# Fitting a minibinder to an RNA 2',3'-cyclic phosphodiesterase

How can a small protein grip a surface that mixes exposed backbone, aromatic rings, asparagines and positive charges? Polar groups need new partners when they give up water, while nonpolar patches need a close fit. This site on RNA 2',3'-cyclic phosphodiesterase from an unclassified Motiliproteus poses both problems to a 63-residue minibinder. Every verdict on binding here, like every structure, is computed rather than measured.

Target sequence: MRLFTSIDLPEPMKQKIDEICWGLPRIRWLPSEQRHITLVFIGEVNPSQLSPIAKQLKMVQFPEFELNCHGIGSFRSGVLWLGVQLDQNLRNLEQAIRYQLSELKALKLGSRKFHPHITLGRMDHQNPPKLNNFLALNNNHRFTFSVTEFQLLSSQLSPKGARHYAEQTFTCL

Starting binder: MIIEFDNYDEAEAFINKKIKEHDKTKKPAEYLLSFKEGGQTLYARLVFEKDDYYTPYFNKENL

Each mutant is made from and compared with the reference, the best design so far. Substitutions are always in the binder, and target residues are marked as such.

## Strand 4, its loop and the supporting contacts

What happens with D to N at position 23, F to S at 58 and N to A at 59?

Predicted affinity is far lower. In the reference, D23 in helix 1 forms a salt bridge with target R76, while F58 in strand 4 grazes target N139 and loop residue N59 hydrogen-bonds to it. The mutant cannot be placed reliably, so its contacts are unknown.

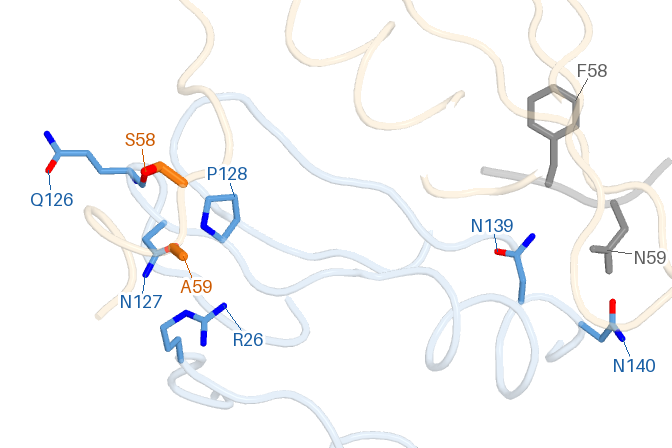
N to A at 59 and F to S at 58, overlaid on the reference pose near target N139 and N140, with old side chains gray, new ones orange and target residues blue. Here and below, any dashes link polar atoms that lie close in one sampled model; the description keeps to bonds found in a majority of the models.

What about Y to F at position 54, Y to W at 57 and N to E at 62?

The mutant ranks about the same and is not kept. F54 still lies against target F75 and H115 and adds target W81, while W57 preserves the backbone pairing with target I72. E62 turns a hydrogen bond with target R142 into a salt bridge and also bonds to target H70.

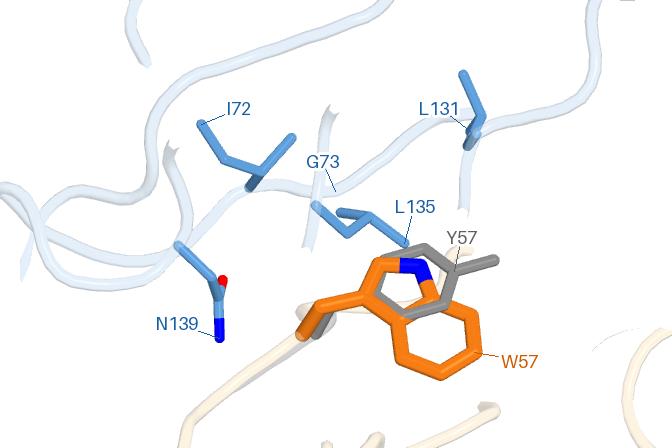
Y to W at 57, beside target I72, L135 and N139.

Does N to L at position 59 matter on its own?

It gives a better predicted binder, which becomes the reference. Leucine gives up the hydrogen bond to target N139 and only brushes target N139 and N140, so the contacts do not explain the gain.

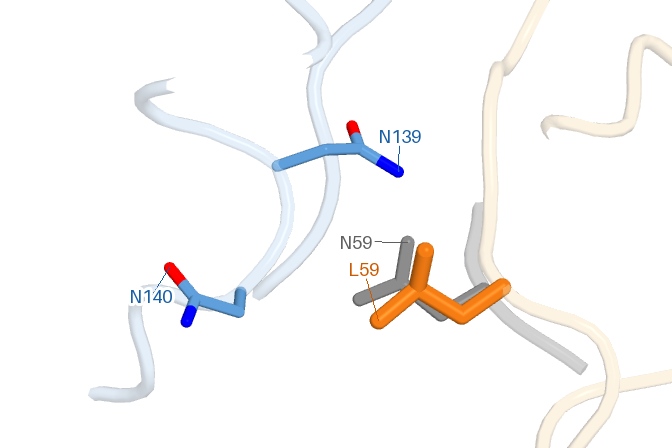
N to L at 59, with target N139 and N140.

How do Y to Q at position 8 and F to H at 58 fare?

They bring a large predicted loss. In the reference, Y8 in helix 1 rests against target K130, L131 and N132 and hydrogen-bonds to the target backbone at L131, whereas F58 makes little contact. No dependable pose emerges for the mutant. Losing the tyrosine's broad surface is a plausible cause, but the substitutions cannot be separated.

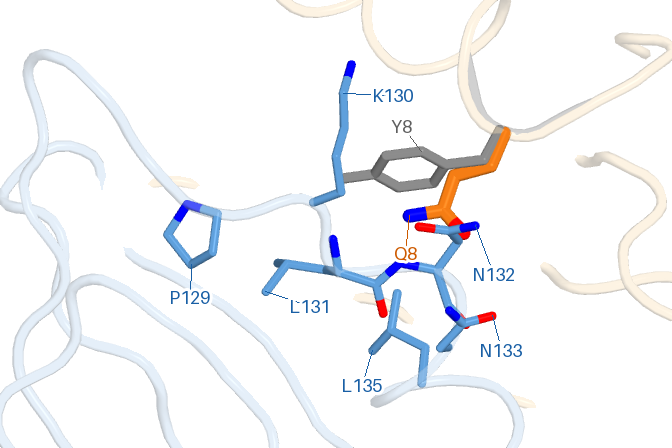
Y to Q at 8, overlaid on the reference pose beside target K130, L131 and N132.

What follows from E to Q at position 37 with P to F at 56?

The pair is predicted to be advantageous and is carried forward. Proline touches only target W81, while F56 also covers target H70, G71 and I72. In strand 2, E37 hydrogen-bonds to target N132; Q37 bonds to that residue's backbone and also reaches target A136. Fuller coverage by the ring may help, though either substitution could contribute.

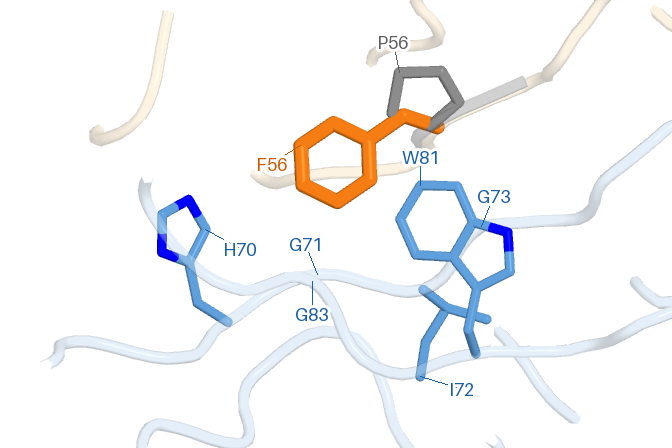
P to F at 56, among target H70, G71, I72 and W81.

And Y to D at position 53 with L to F at 59?

This mutant ranks far lower. Y53 lies along target R76 and pairs with its backbone, but D53 hardly reaches it. The binder shifts: residue 59 leaves target N139 and N140 to pair with target I72, and T55 loses its backbone bond to target S74. The strand appears to have slipped out of register.

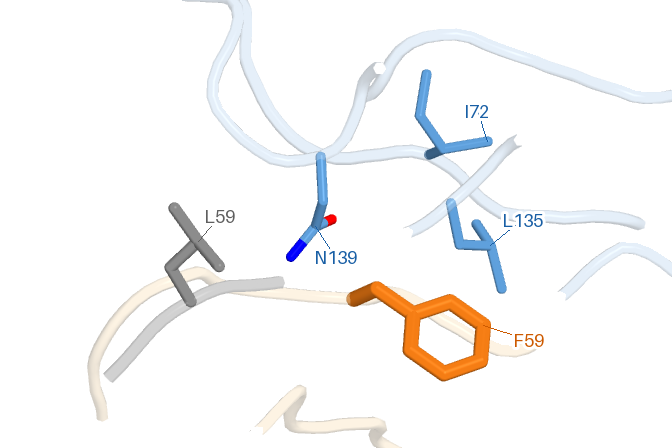
L to F at 59 near target I72, L135 and N139, with the old binder overlaid on the new pose.

What do E to Y at position 49, F to Q at 56 and Y to M at 57 do?

They are predicted to be tolerated, and the reference stands. Position 49 in strand 3 loses its hydrogen bond to target H115. Q56 stays against target W81 and bonds to the target backbone at H70 and G71, perhaps compensating for the missing ring. M57 retains the pairing with target I72 and the contact with target L135.

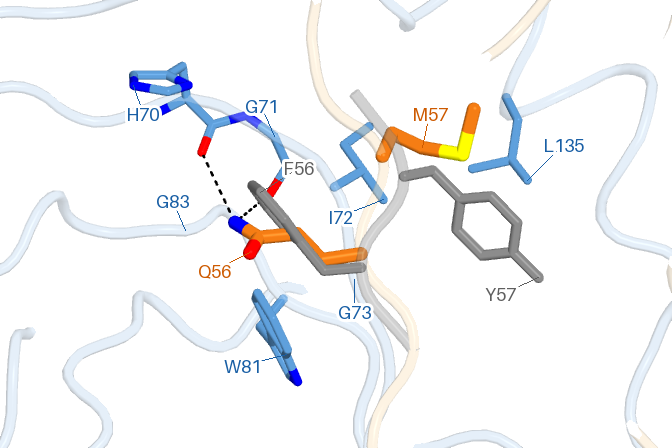
F to Q at 56 and Y to M at 57, with target H70, G71, I72, W81 and L135.

## Around target L135 and N139

Does L to R at position 59 change the ranking?

Hardly, so leucine stays. Arginine lies against target N139 and N140 as leucine does, and its added hydrogen bond to the backbone of target A136 brings no clear predicted benefit.

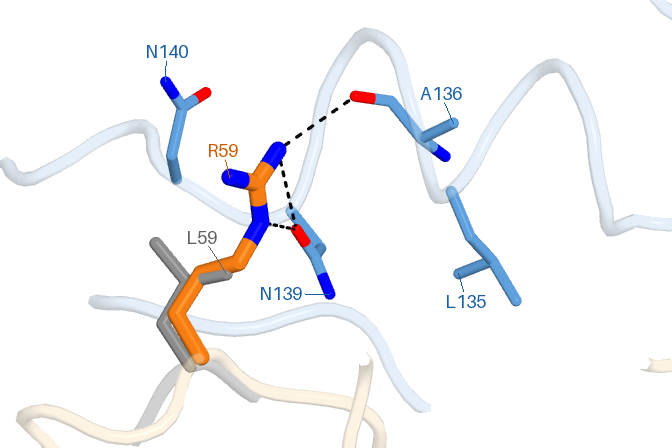
L to R at 59, near target A136, N139 and N140.

What comes of Q to I at position 40, L to I at 42 and L to N at 59?

Predicted affinity is higher, and this becomes the reference. In strand 3, residue 40 trades a hydrogen bond with target N139 for a faint contact with target A136, and residue 42 moves from target N139 to target L135. The restored N59 hydrogen-bonds to target N139. Matching isoleucine with leucine and amide with amide may suit this combination, although asparagine at 59 ranks below leucine in the starting background.

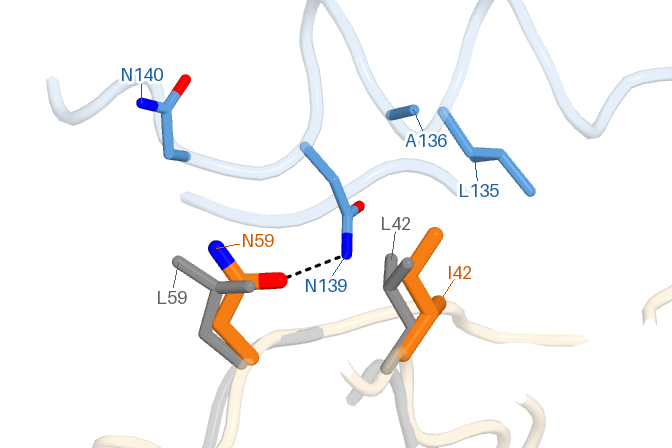
L to N at 59 and L to I at 42, with target L135, A136, N139 and N140.

How does the binder take D to Q at position 23, F to L at 58 and N to F at 59?

It becomes a much poorer predicted binder. The substitutions remove the charge that pairs with target R76 and the amide that bonds to target N139, and replace F58, whose backbone also bonds there. With no trustworthy pose, the cause remains open.

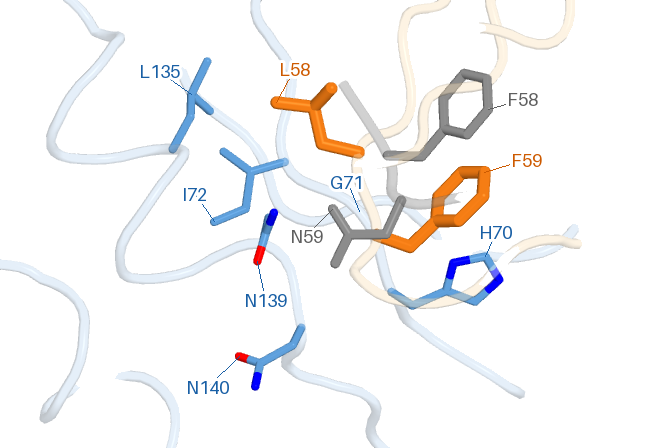
F to L at 58 and N to F at 59, near target I72, N139 and N140.

## The charged rim and the patch around target W81

What is the effect of D to E at position 23 with F to L at 56?

The pair is predicted to be severely damaging. The salt bridge from position 23 to target R76 fades to a slight contact. L56 leaves the patch around target W81 and pairs with the backbone of target S74, while Y54 replaces Y53 opposite target R76, again suggesting a slipped strand.

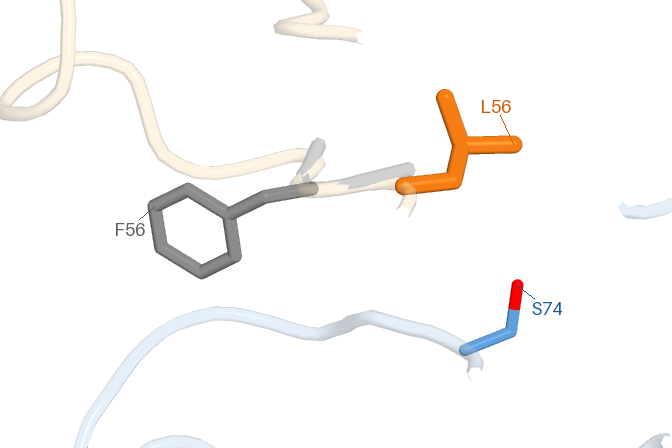
F to L at 56 beside target S74, with the old binder overlaid on the new pose.

Is N to D at position 62 of any consequence?

Predicted affinity is essentially unchanged, and asparagine is retained. Aspartate keeps the contact with target H70 and converts the hydrogen bond with target R142 into a salt bridge. The cost of taking water from the charges may offset their attraction.

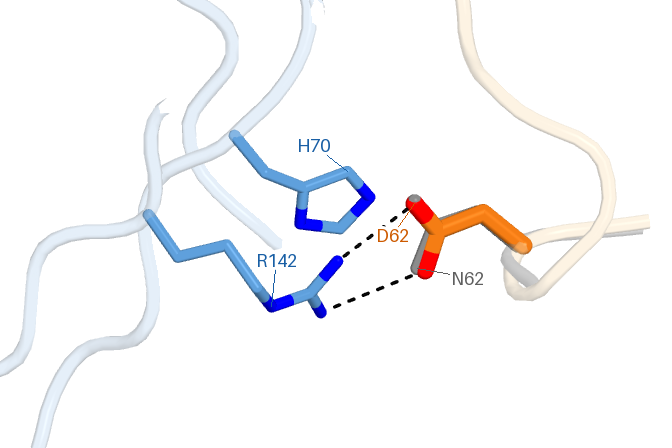
N to D at 62, with target H70 and R142.

Where do D to W at position 9 and E to T at 49 leave the design?

It ranks level with the reference, which stays. In helix 1, W9 exchanges a salt bridge to target K130 for packing against target K130 and N132. T49 loses the hydrogen bond to target H115. Neither original polar contact seems essential.

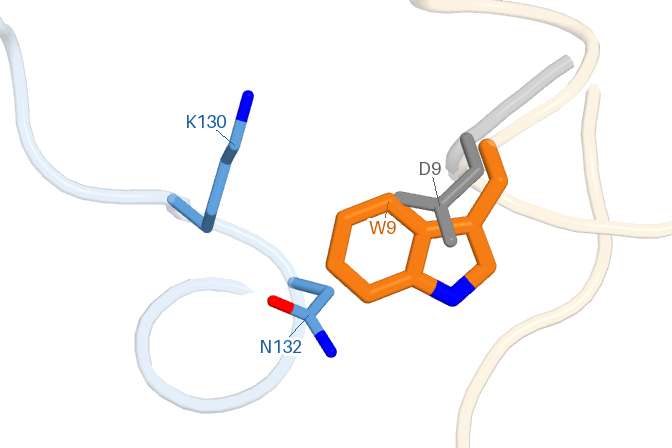
D to W at 9, beside target K130 and N132.

What about D to N at position 52 with F to W at 56?

There is no clear predicted gain or loss, and neither is kept. Residue 52 only skims target R76 in either form. W56 covers much the same patch as phenylalanine, giving up target I72, reaching target G83 and V84, and bonding to the backbone of target H70.

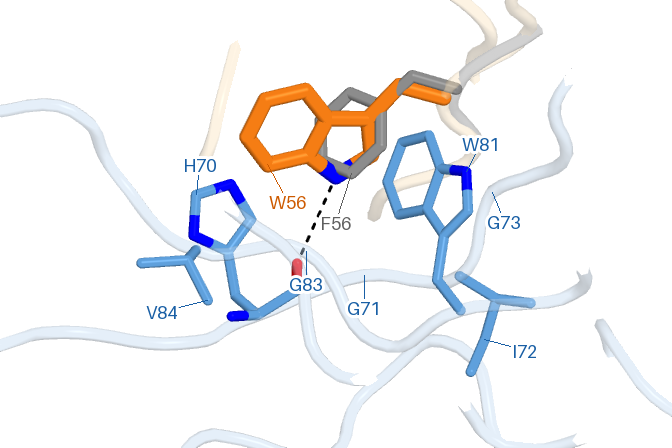
F to W at 56, among target H70, W81, G83 and V84.

How does D to E at position 23 fare alongside F to Y at 56?

The ranking holds steady, as does the reference. E23 has no lasting contact in place of the salt bridge, while Y56 stays against target W81 and adds hydrogen bonds to target H70. Since E23 is tolerated here, leucine at 56 is the likelier cause of the earlier loss involving E23.

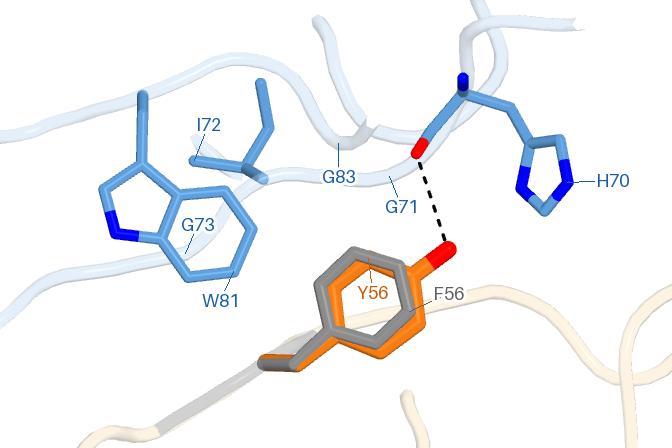
F to Y at 56, with target H70, G71 and W81.

What happens with Y to K at position 53 and Y to L at 54?

The mutant ranks lower and is set aside. The pose shifts, and L54 takes over the backbone pairing with target R76, leaving the tyrosine's place against target F75, W81 and H115. K53 touches target F75 but sits near target R112. Lost aromatic packing and repulsion between like charges may both contribute.

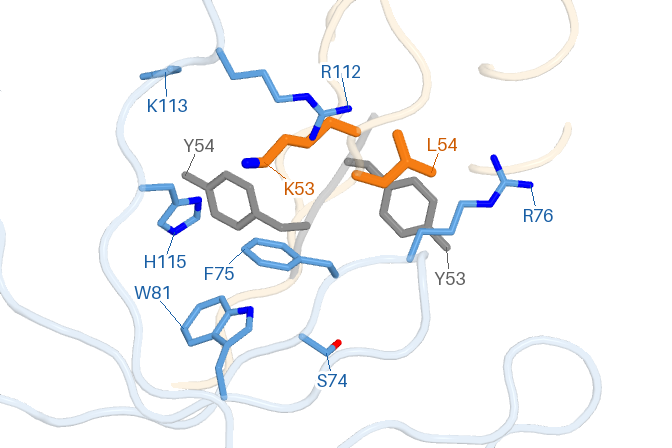
Y to L at 54 and Y to K at 53, near target F75, R76, R112 and H115.

## The whole interface

The best design is a far better predicted binder than the start, with a confidently modelled interface. It carries E to Q at position 37, Q to I at 40, L to I at 42 and P to F at 56; position 59 is back to asparagine.

Final binder: MIIEFDNYDEAEAFINKKIKEHDKTKKPAEYLLSFKQGGITIYARLVFEKDDYYTFYFNKENL

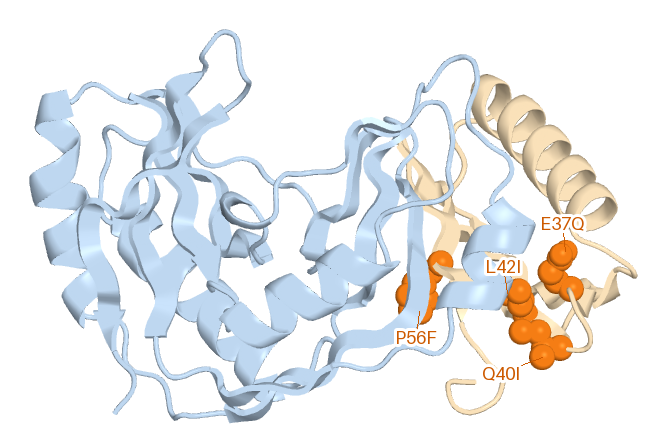
The final complex, with the target pale blue, the binder pale orange and side chains that differ from the start as orange spheres.

What does this target want from a binder?

The predictions favor a strand held in register, with binder positions 53, 55 and 57 pairing with the backbone of target R76, S74 and I72. Aromatic side chains suit 53 and 54. Position 56 should cover the patch at target H70 and W81: phenylalanine, tyrosine, tryptophan and glutamine all appear in comparably ranked designs. Position 57 accepts a ring or methionine against target L135.

Around that strand, the favored design places Y8 against target K130 to N132, an amide at 37 near target N132 and N133, and a nonpolar side chain at 42 on target L135. Positions 9, 49 and 62 allow some variety, and 59 accommodates asparagine, leucine or arginine.

The predictions argue against charges at 53, leucine at 54 or 56, phenylalanine at 59, and replacing Y8 or F58, although each warning comes from mutants with several substitutions. Individual salt bridges can come and go with little predicted effect, whereas every mutant with a shifted pose ranks lower.